Biochemist: A glutamate on one of the target's helices lies within reach of all three CDR loops of our nanobody. The target is a GYD domain-containing protein from Chloroflexota, possibly just one domain of it.

Target sequence: MAQYLWQSSLTSAAWKGIMSGDQSAISGELGSTAENFGGSVLHSWVAFGENDFIALVEMPSNENMAAFVLAMTVNGFYSQGKTTVLLSTDESGGALDQAAAYHNLG

Starting nanobody: QVQLVESGGGLVQAGGSLRLSCAASGFTLNSGVLHWYRQAPGKEREWVAAINLKTGNTHYADSVKGRFTISRDNAKNTVYLQMNSLKPEDTAVYYCNVRESLPGGDTLDYWGQGTQVTVSS

Predicted starting complex, target first:
Amino acid sequence: MAQYLWQSSLTSAAWKGIMSGDQSAISGELGSTAENFGGSVLHSWVAFGENDFIALVEMPSNENMAAFVLAMTVNGFYSQGKTTVLLSTDESGGALDQAAAYHNLG
Amino acid sequence: QVQLVESGGGLVQAGGSLRLSCAASGFTLNSGVLHWYRQAPGKEREWVAAINLKTGNTHYADSVKGRFTISRDNAKNTVYLQMNSLKPEDTAVYYCNVRESLPGGDTLDYWGQGTQVTVSS
């Protein structure tokens, strides 16, 4: 499993749903869509800033994450998504070791 | 009382097969995702495979594609991992895990105790 930070803007349809008290339906669709692609939404937040919505997502592969993002984009609740692939401590340590070896630093 | 119990582990020669079971009690395996993970000594836990418990859709790590197959028996509330063409690098403790995403962005997360698989060369 790999982890991803997904950041997006909420559409007017999503905001209308939230303001009318239908927030759980939007959250439930996010979770069920992630599960459809073999993953999970580990955490999510409504945010104030450049992005309106942030989710920590776990997926089996980059392909599964891309399918999730496409499916969420088609829903009409999310737009302008950014996906960041997150590294584990072991992955980031391995990358540092490779870079250090390239520069003769360790 | 919610439990996941793995079974079917053991010692097998390279090229052999095993079938692991994950039996649930205290809840029904009908929603969320059931995952198989494995952990070799001194290594991080590695994801192996998953089944969506509602749709039956399956997903596999590249290292096990074509060798491992998930199936289930709803009457026994059990998910299976058929492991074929086993290699020494498949040696690990195998865990089943059920996750379900909740409204509001939290996750239910249940783990079994694990079953040992040892593949000798």

Numbering each chain sequentially, how do they meet?

Structural biologist: That glutamate is Glu35, and the binder's Val33, Asn52 and Ser101 all touch it. Nearby are the target's Gly38 loop and strands carrying Val41, Leu42 and Glu58. Every structure and change in binding here comes from computation, with no measurement behind it.

Biochemist: The first round mutates the binder's CDR2 with N52S. What happens?

Structural biologist: It is predicted to improve binding. Asn52 hydrogen-bonds to the backbone of the target's Glu35. Serine keeps that bond, adds one to the Gly38 backbone and rests against Asn36, while the binder's Val33 now reaches Gly38. The shorter side chain probably lets the surfaces close up. N52S stays.

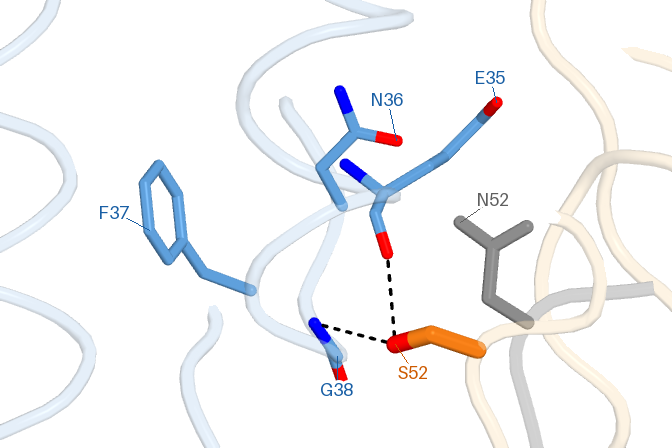
N52S beside the target's Glu35, Asn36 and Gly38, with the old side chain gray, the new one orange and target residues blue. Only one of the repeated predictions is pictured each time, with dashes for its possible hydrogen bonds; the discussion ignores those that don't recur across predictions.

Biochemist: What about S52Q together with R99Y, in CDR3?

Structural biologist: The pair underperforms badly in silico, and no reliable complex emerges. Glutamine may crowd the serine's niche, while tyrosine cannot reproduce Arg99's salt bridge to the target's Glu58. Either could be responsible.

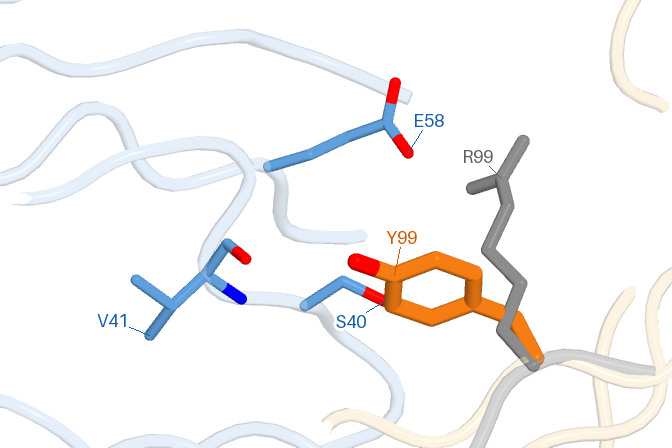
R99Y overlaid on the earlier design's pose, near the target's Ser40, Val41 and Glu58.

Biochemist: Next come T55K in CDR2 and T107I in CDR3.

Structural biologist: This variant is predicted to bind more tightly. Thr107 has no stable contact at this stage, whereas isoleucine meets the target's Leu42, a natural hydrophobic partner. Lys55 only grazes the target's Asn36, which threonine rested against. The binder's Asn57 gains hydrogen bonds to Asn36, and Ser52 loses its bond to Gly38. Both mutations carry forward, though their contributions can't be separated.

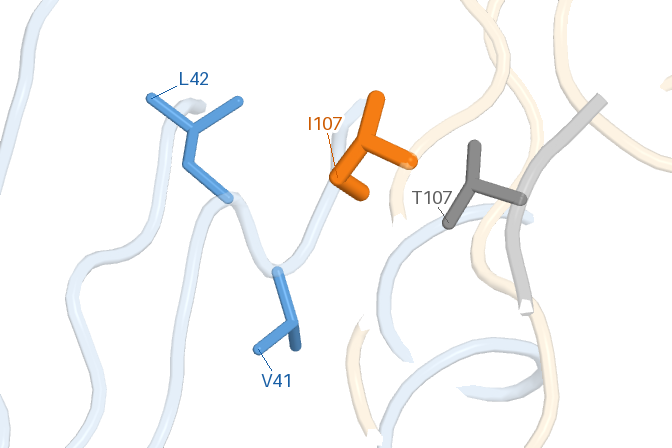
T107I next to the target's Val41 and Leu42.

Biochemist: And P103K, also in CDR3?

Structural biologist: Predicted binding is essentially unchanged. Proline skims the target's Ser24 and Ser27, and lysine finds no lasting partner, so this position seems peripheral. Ser52 regains its bond to Gly38 without evident benefit. Pro103 remains.

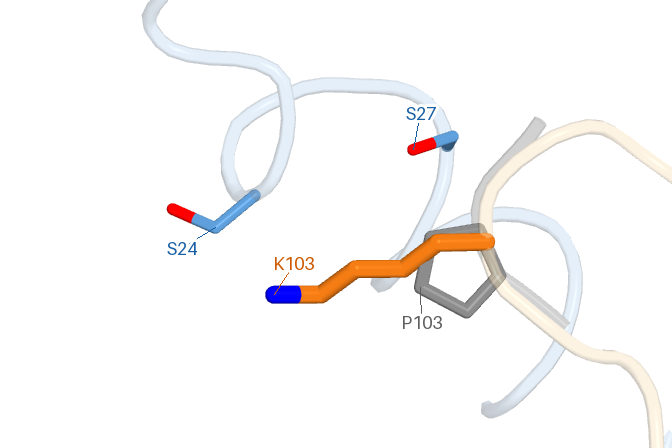
P103K with the target's Ser24 and Ser27.

Biochemist: How does K55Y compare with the best design so far?

Structural biologist: They perform about equally in silico. Tyrosine lies against the target's Asn36 more fully than lysine does, but the binder's Ser52 loses a hydrogen bond to that residue's backbone. The effects may cancel, or both may be minor. Lysine stays.

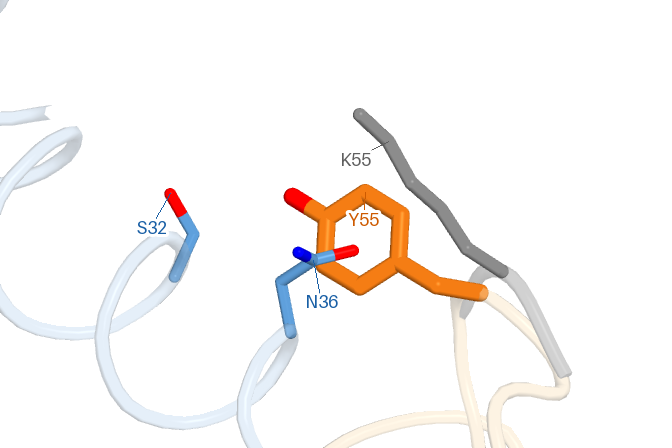
K55Y near the target's Ser32 and Asn36.

Biochemist: What does S101D do in CDR3?

Structural biologist: It is predicted to impair binding severely, leaving no dependable pose. Ser101 nestles against the target's Gly31, bonds through its own backbone to Glu35, and hydrogen-bonds to the Val41 backbone. Aspartate would bring extra bulk and a negative charge right beside Glu35, a likely reason for the loss.

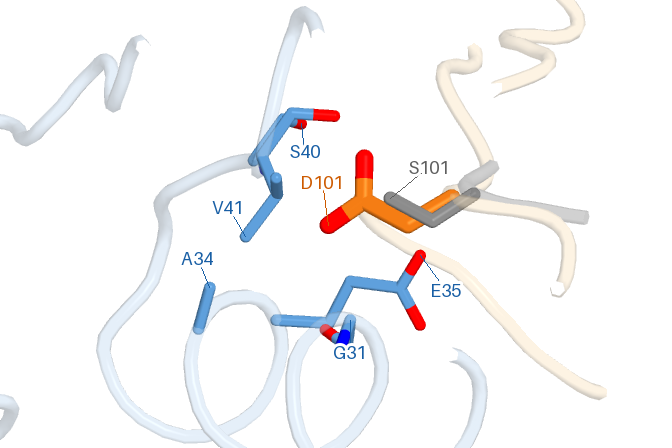
S101D placed on the earlier design's pose, among the target's Gly31, Glu35 and Val41.

Biochemist: Back in CDR2, what comes of H59F?

Structural biologist: It outperforms the best design so far in silico. Histidine touches the target's Phe37 and Gly38 and hydrogen-bonds to the Gly38 backbone. Phenylalanine gives up that bond but extends the packing to Pro60 and Asn64. Ser52 also loses its bonds to the Glu35 and Asn36 backbones, so broader nonpolar contact apparently outweighs several hydrogen bonds. Phe59 is adopted.

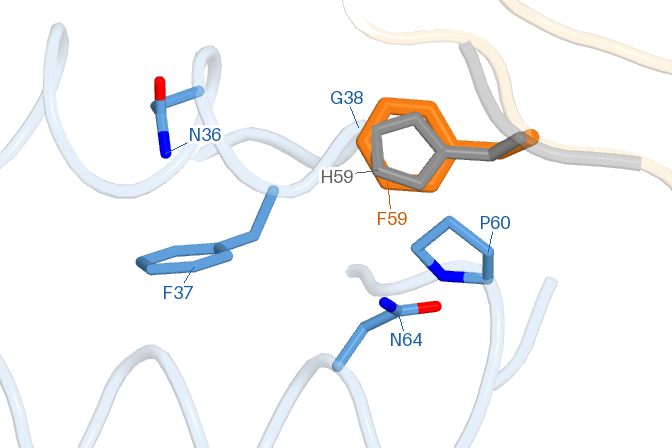
H59F with the target's Phe37, Gly38, Pro60 and Asn64.

Biochemist: With Phe59 in place, what about S52A?

Structural biologist: It makes no real difference to predicted binding. Alanine sits against the target's Asn36 just as serine does, suggesting that small size now matters more than the hydroxyl. Serine is retained.

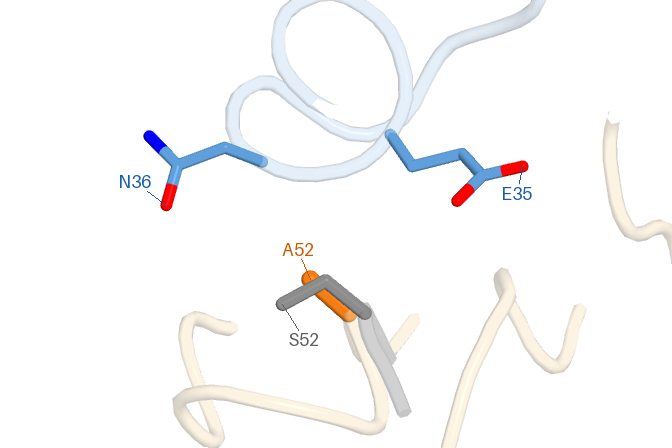
S52A beside the target's Glu35 and Asn36.

Biochemist: The next round has V33T, in CDR1.

Structural biologist: That design is predicted to bind more weakly. Valine contacts the target's Glu35 and Gly38, but threonine keeps only Gly38. The shapes are similar, so swapping a methyl for a hydroxyl probably costs nonpolar packing without earning a hydrogen bond. Valine stays.

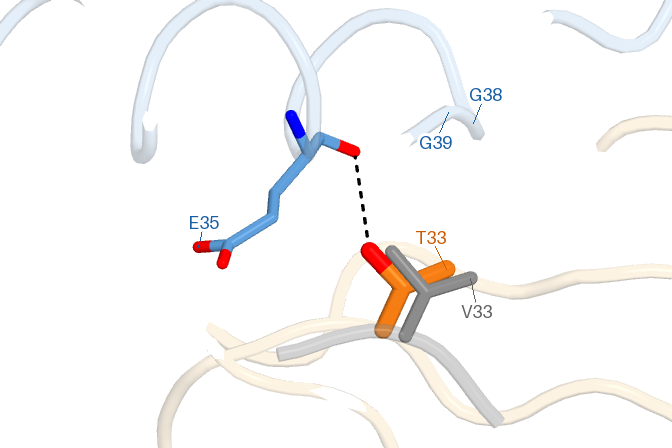
V33T near the target's Glu35, Gly38 and Gly39.

Biochemist: And two asparagines, S52N with F59N?

Structural biologist: Together they are predicted to impair binding sharply, and the complex can't be placed with confidence. Position 52 reverts to the residue that serine improved on, and position 59 loses the ring covering the target's Phe37, Gly38, Pro60 and Asn64. Both plausibly contribute.

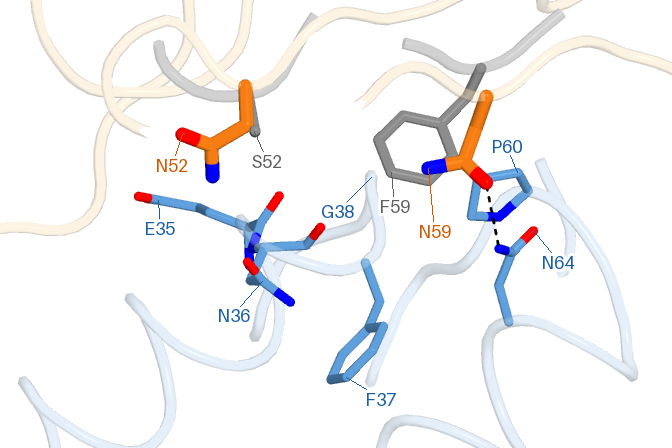
F59N and S52N along the target's Glu35 to Gly38, with Pro60 and Asn64.

Biochemist: How does F59Q fare on its own?

Structural biologist: It underperforms in silico. Glutamine still touches the target's Pro60 and hydrogen-bonds to Asn64, but no longer packs against Phe37 or Gly38. One polar link seems a poor trade for a flat ring's coverage.

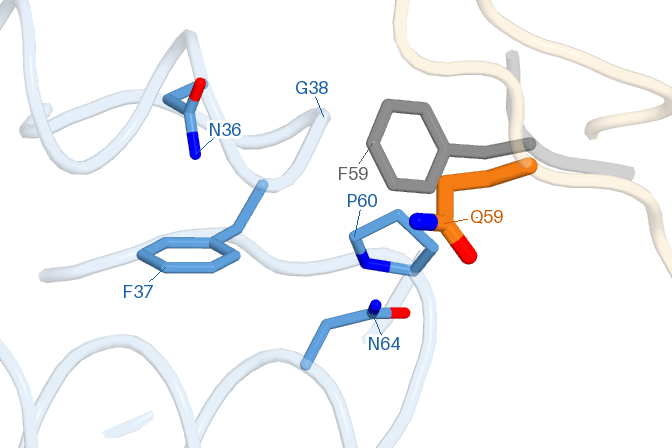
F59Q facing the target's Phe37, Gly38, Pro60 and Asn64.

Biochemist: What about S52T combined with G104D in CDR3?

Structural biologist: The combination is predicted to bind more weakly. Thr52 only brushes the target's Glu35, Asn36 and Gly38, and the binder's Asn57 loses its bond to the Asn36 backbone. Position 104 trades a faint contact with the target's Ser27 for one with Ser24. Threonine's branch may hold CDR2 away, but aspartate could also reshape CDR3, so the cause is open.

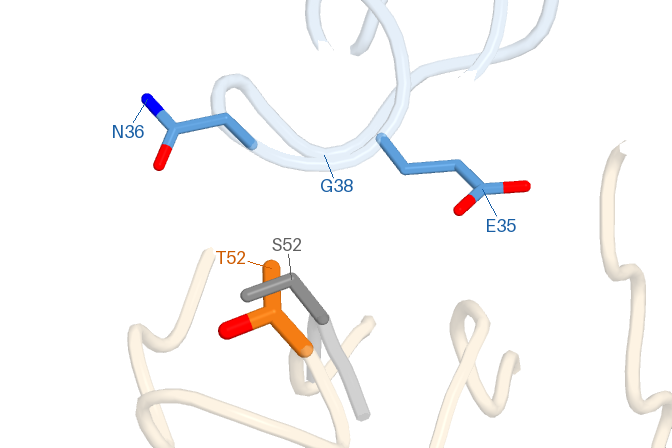
S52T with the target's Glu35, Asn36 and Gly38.

Biochemist: E100R reverses a charge in CDR3. What follows?

Structural biologist: Tighter binding is predicted. The contacts don't explain it, since both side chains only just reach the target's Glu35. Replacing a negative charge with a positive one near that glutamate may help at a distance, though no salt bridge appears. Arg100 joins the best design so far.

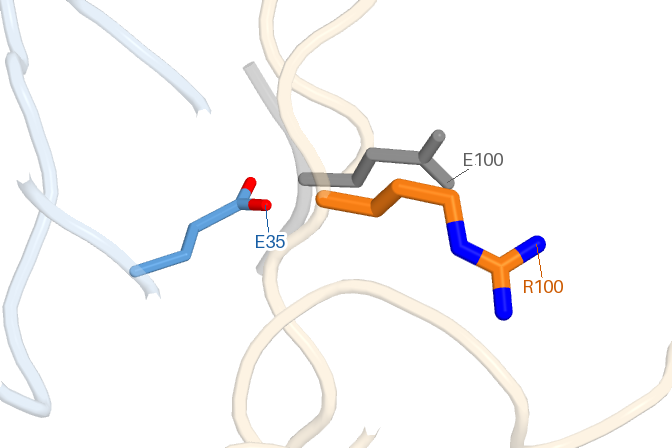
E100R near the target's Glu35.

Biochemist: Now K55H together with F59N?

Structural biologist: This pair underperforms by a wide margin in silico. His55 packs against and hydrogen-bonds to the target's Asn36, and Ser52 regains its bond to the Glu35 backbone. Asn59, however, behaves like glutamine, touching Pro60 and bonding to Asn64 while abandoning Phe37 and Gly38. I suspect the missing ring, though this round alone can't establish that.

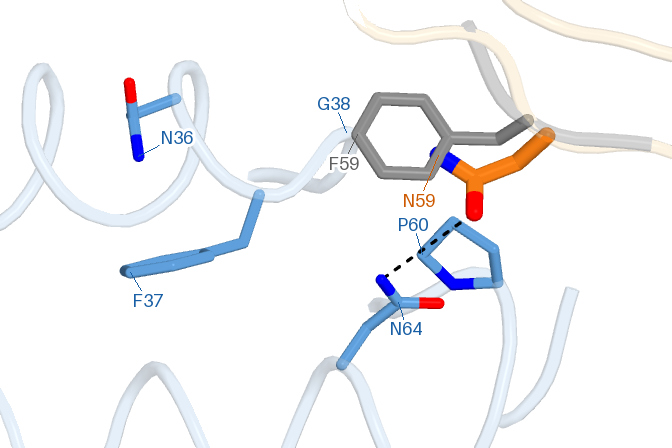
F59N with the target's Phe37, Gly38, Pro60 and Asn64.

Biochemist: What happens with R99W?

Structural biologist: It is predicted to bind far more weakly, with no convincing docked arrangement. Tryptophan is bulky and neutral, and cannot pair with the target's Glu58 as arginine does. This mutation stands alone, so Arg99 itself appears important, through its charge, its flexible shape or both.

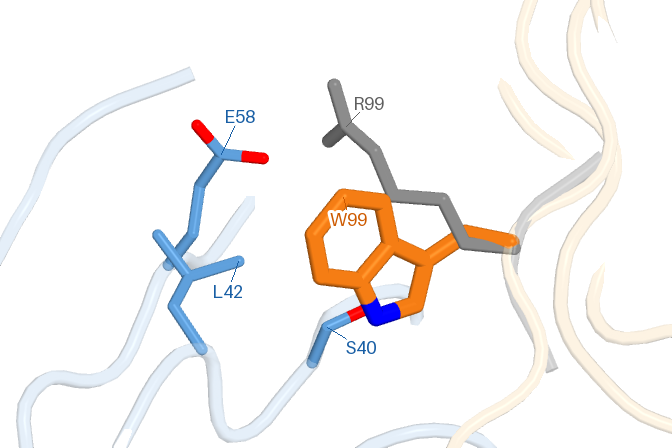
R99W superimposed on the earlier design's pose, by the target's Ser40, Leu42 and Glu58.

Biochemist: And K55H by itself?

Structural biologist: It ties with the best design so far in silico, so Lys55 remains. Histidine again packs and hydrogen-bonds at the target's Asn36, and Ser52 again bonds to Glu35, to no net gain. That points to F59N as the source of the large loss when the two are combined.

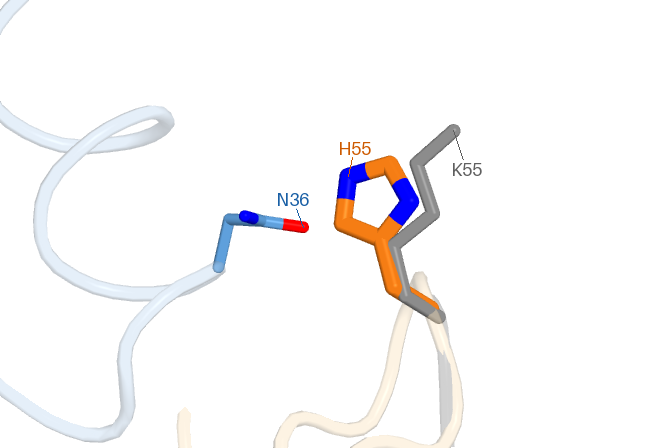
K55H beside the target's Asn36.

Biochemist: What does returning to histidine with F59H do?

Structural biologist: The reversal is predicted to impair binding. Histidine keeps the target's Gly38 and Pro60 but loses Phe37 and Asn64. Ser52 recovers bonds to the Glu35 and Gly38 backbones, and Lys55 settles against Asn36, yet these don't compensate. The larger, less polar ring again seems to suit the patch better.

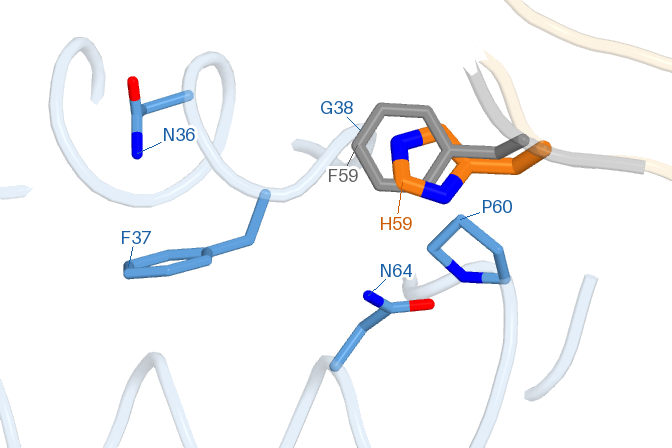
F59H with the target's Phe37, Gly38, Pro60 and Asn64.

Biochemist: And G32L, in CDR1?

Structural biologist: A steep drop in binding is predicted, and no trustworthy pose remains. Gly32 makes only glancing contact with the target's Glu35. Leucine may not fit there, or the loop may need a backbone shape that glycine allows.

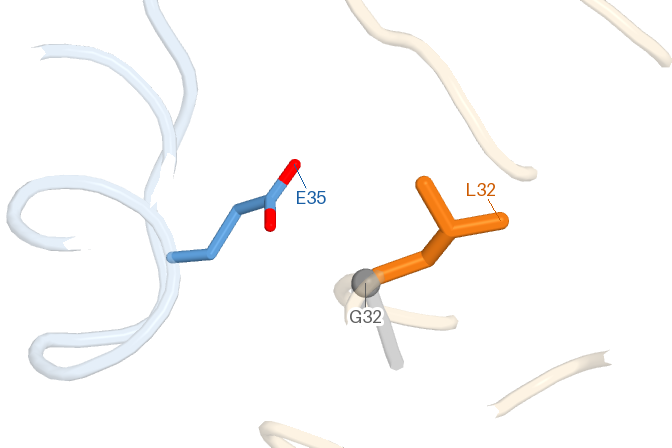
G32L near the target's Glu35.

Biochemist: Which design comes out best overall?

Structural biologist: The one carrying N52S, T55K, H59F, E100R and T107I. It far outperforms the starting nanobody in silico, although its modelled interface is only moderately confident.

Its sequence: QVQLVESGGGLVQAGGSLRLSCAASGFTLNSGVLHWYRQAPGKEREWVAAISLKKGNTFYADSVKGRFTISRDNAKNTVYLQMNSLKPEDTAVYYCNVRRSLPGGDILDYWGQGTQVTVSS

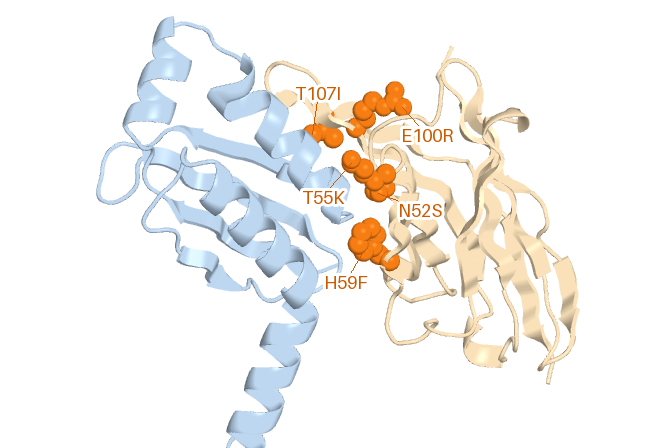
The whole final complex, with the target pale blue, the binder pale orange and side chains that differ from the start as orange spheres.

Biochemist: So what does this target want from a binder?

Structural biologist: The predictions favor a hydrophobic ring at binder position 59, spread over the target's Phe37, Gly38, Pro60 and Asn64, and arginine at 99, paired with Glu58. Around the target's Glu35 and Asn36 they favor compact binder residues: glycine at 32, valine at 33, serine or alanine at 52, and serine at 101. Arginine is preferred to glutamate at 100.

Ile107 against the target's Leu42 and Asn57 bonded to Asn36 accompany a gain but are never tested alone. The framework's His35 and Trp47, which cover the target's Met1, are also untested, as is its Glu44, which sits near the like-charged Asp90. Binder positions 55 and 103 look tolerant.

The predictions argue against bulk at 32, a hydroxyl at 33, tryptophan at 99, acids at 100 or 101, and polar replacements for Phe59. At this site they tend to reward close packing and compatible charges more than extra hydrogen bonds.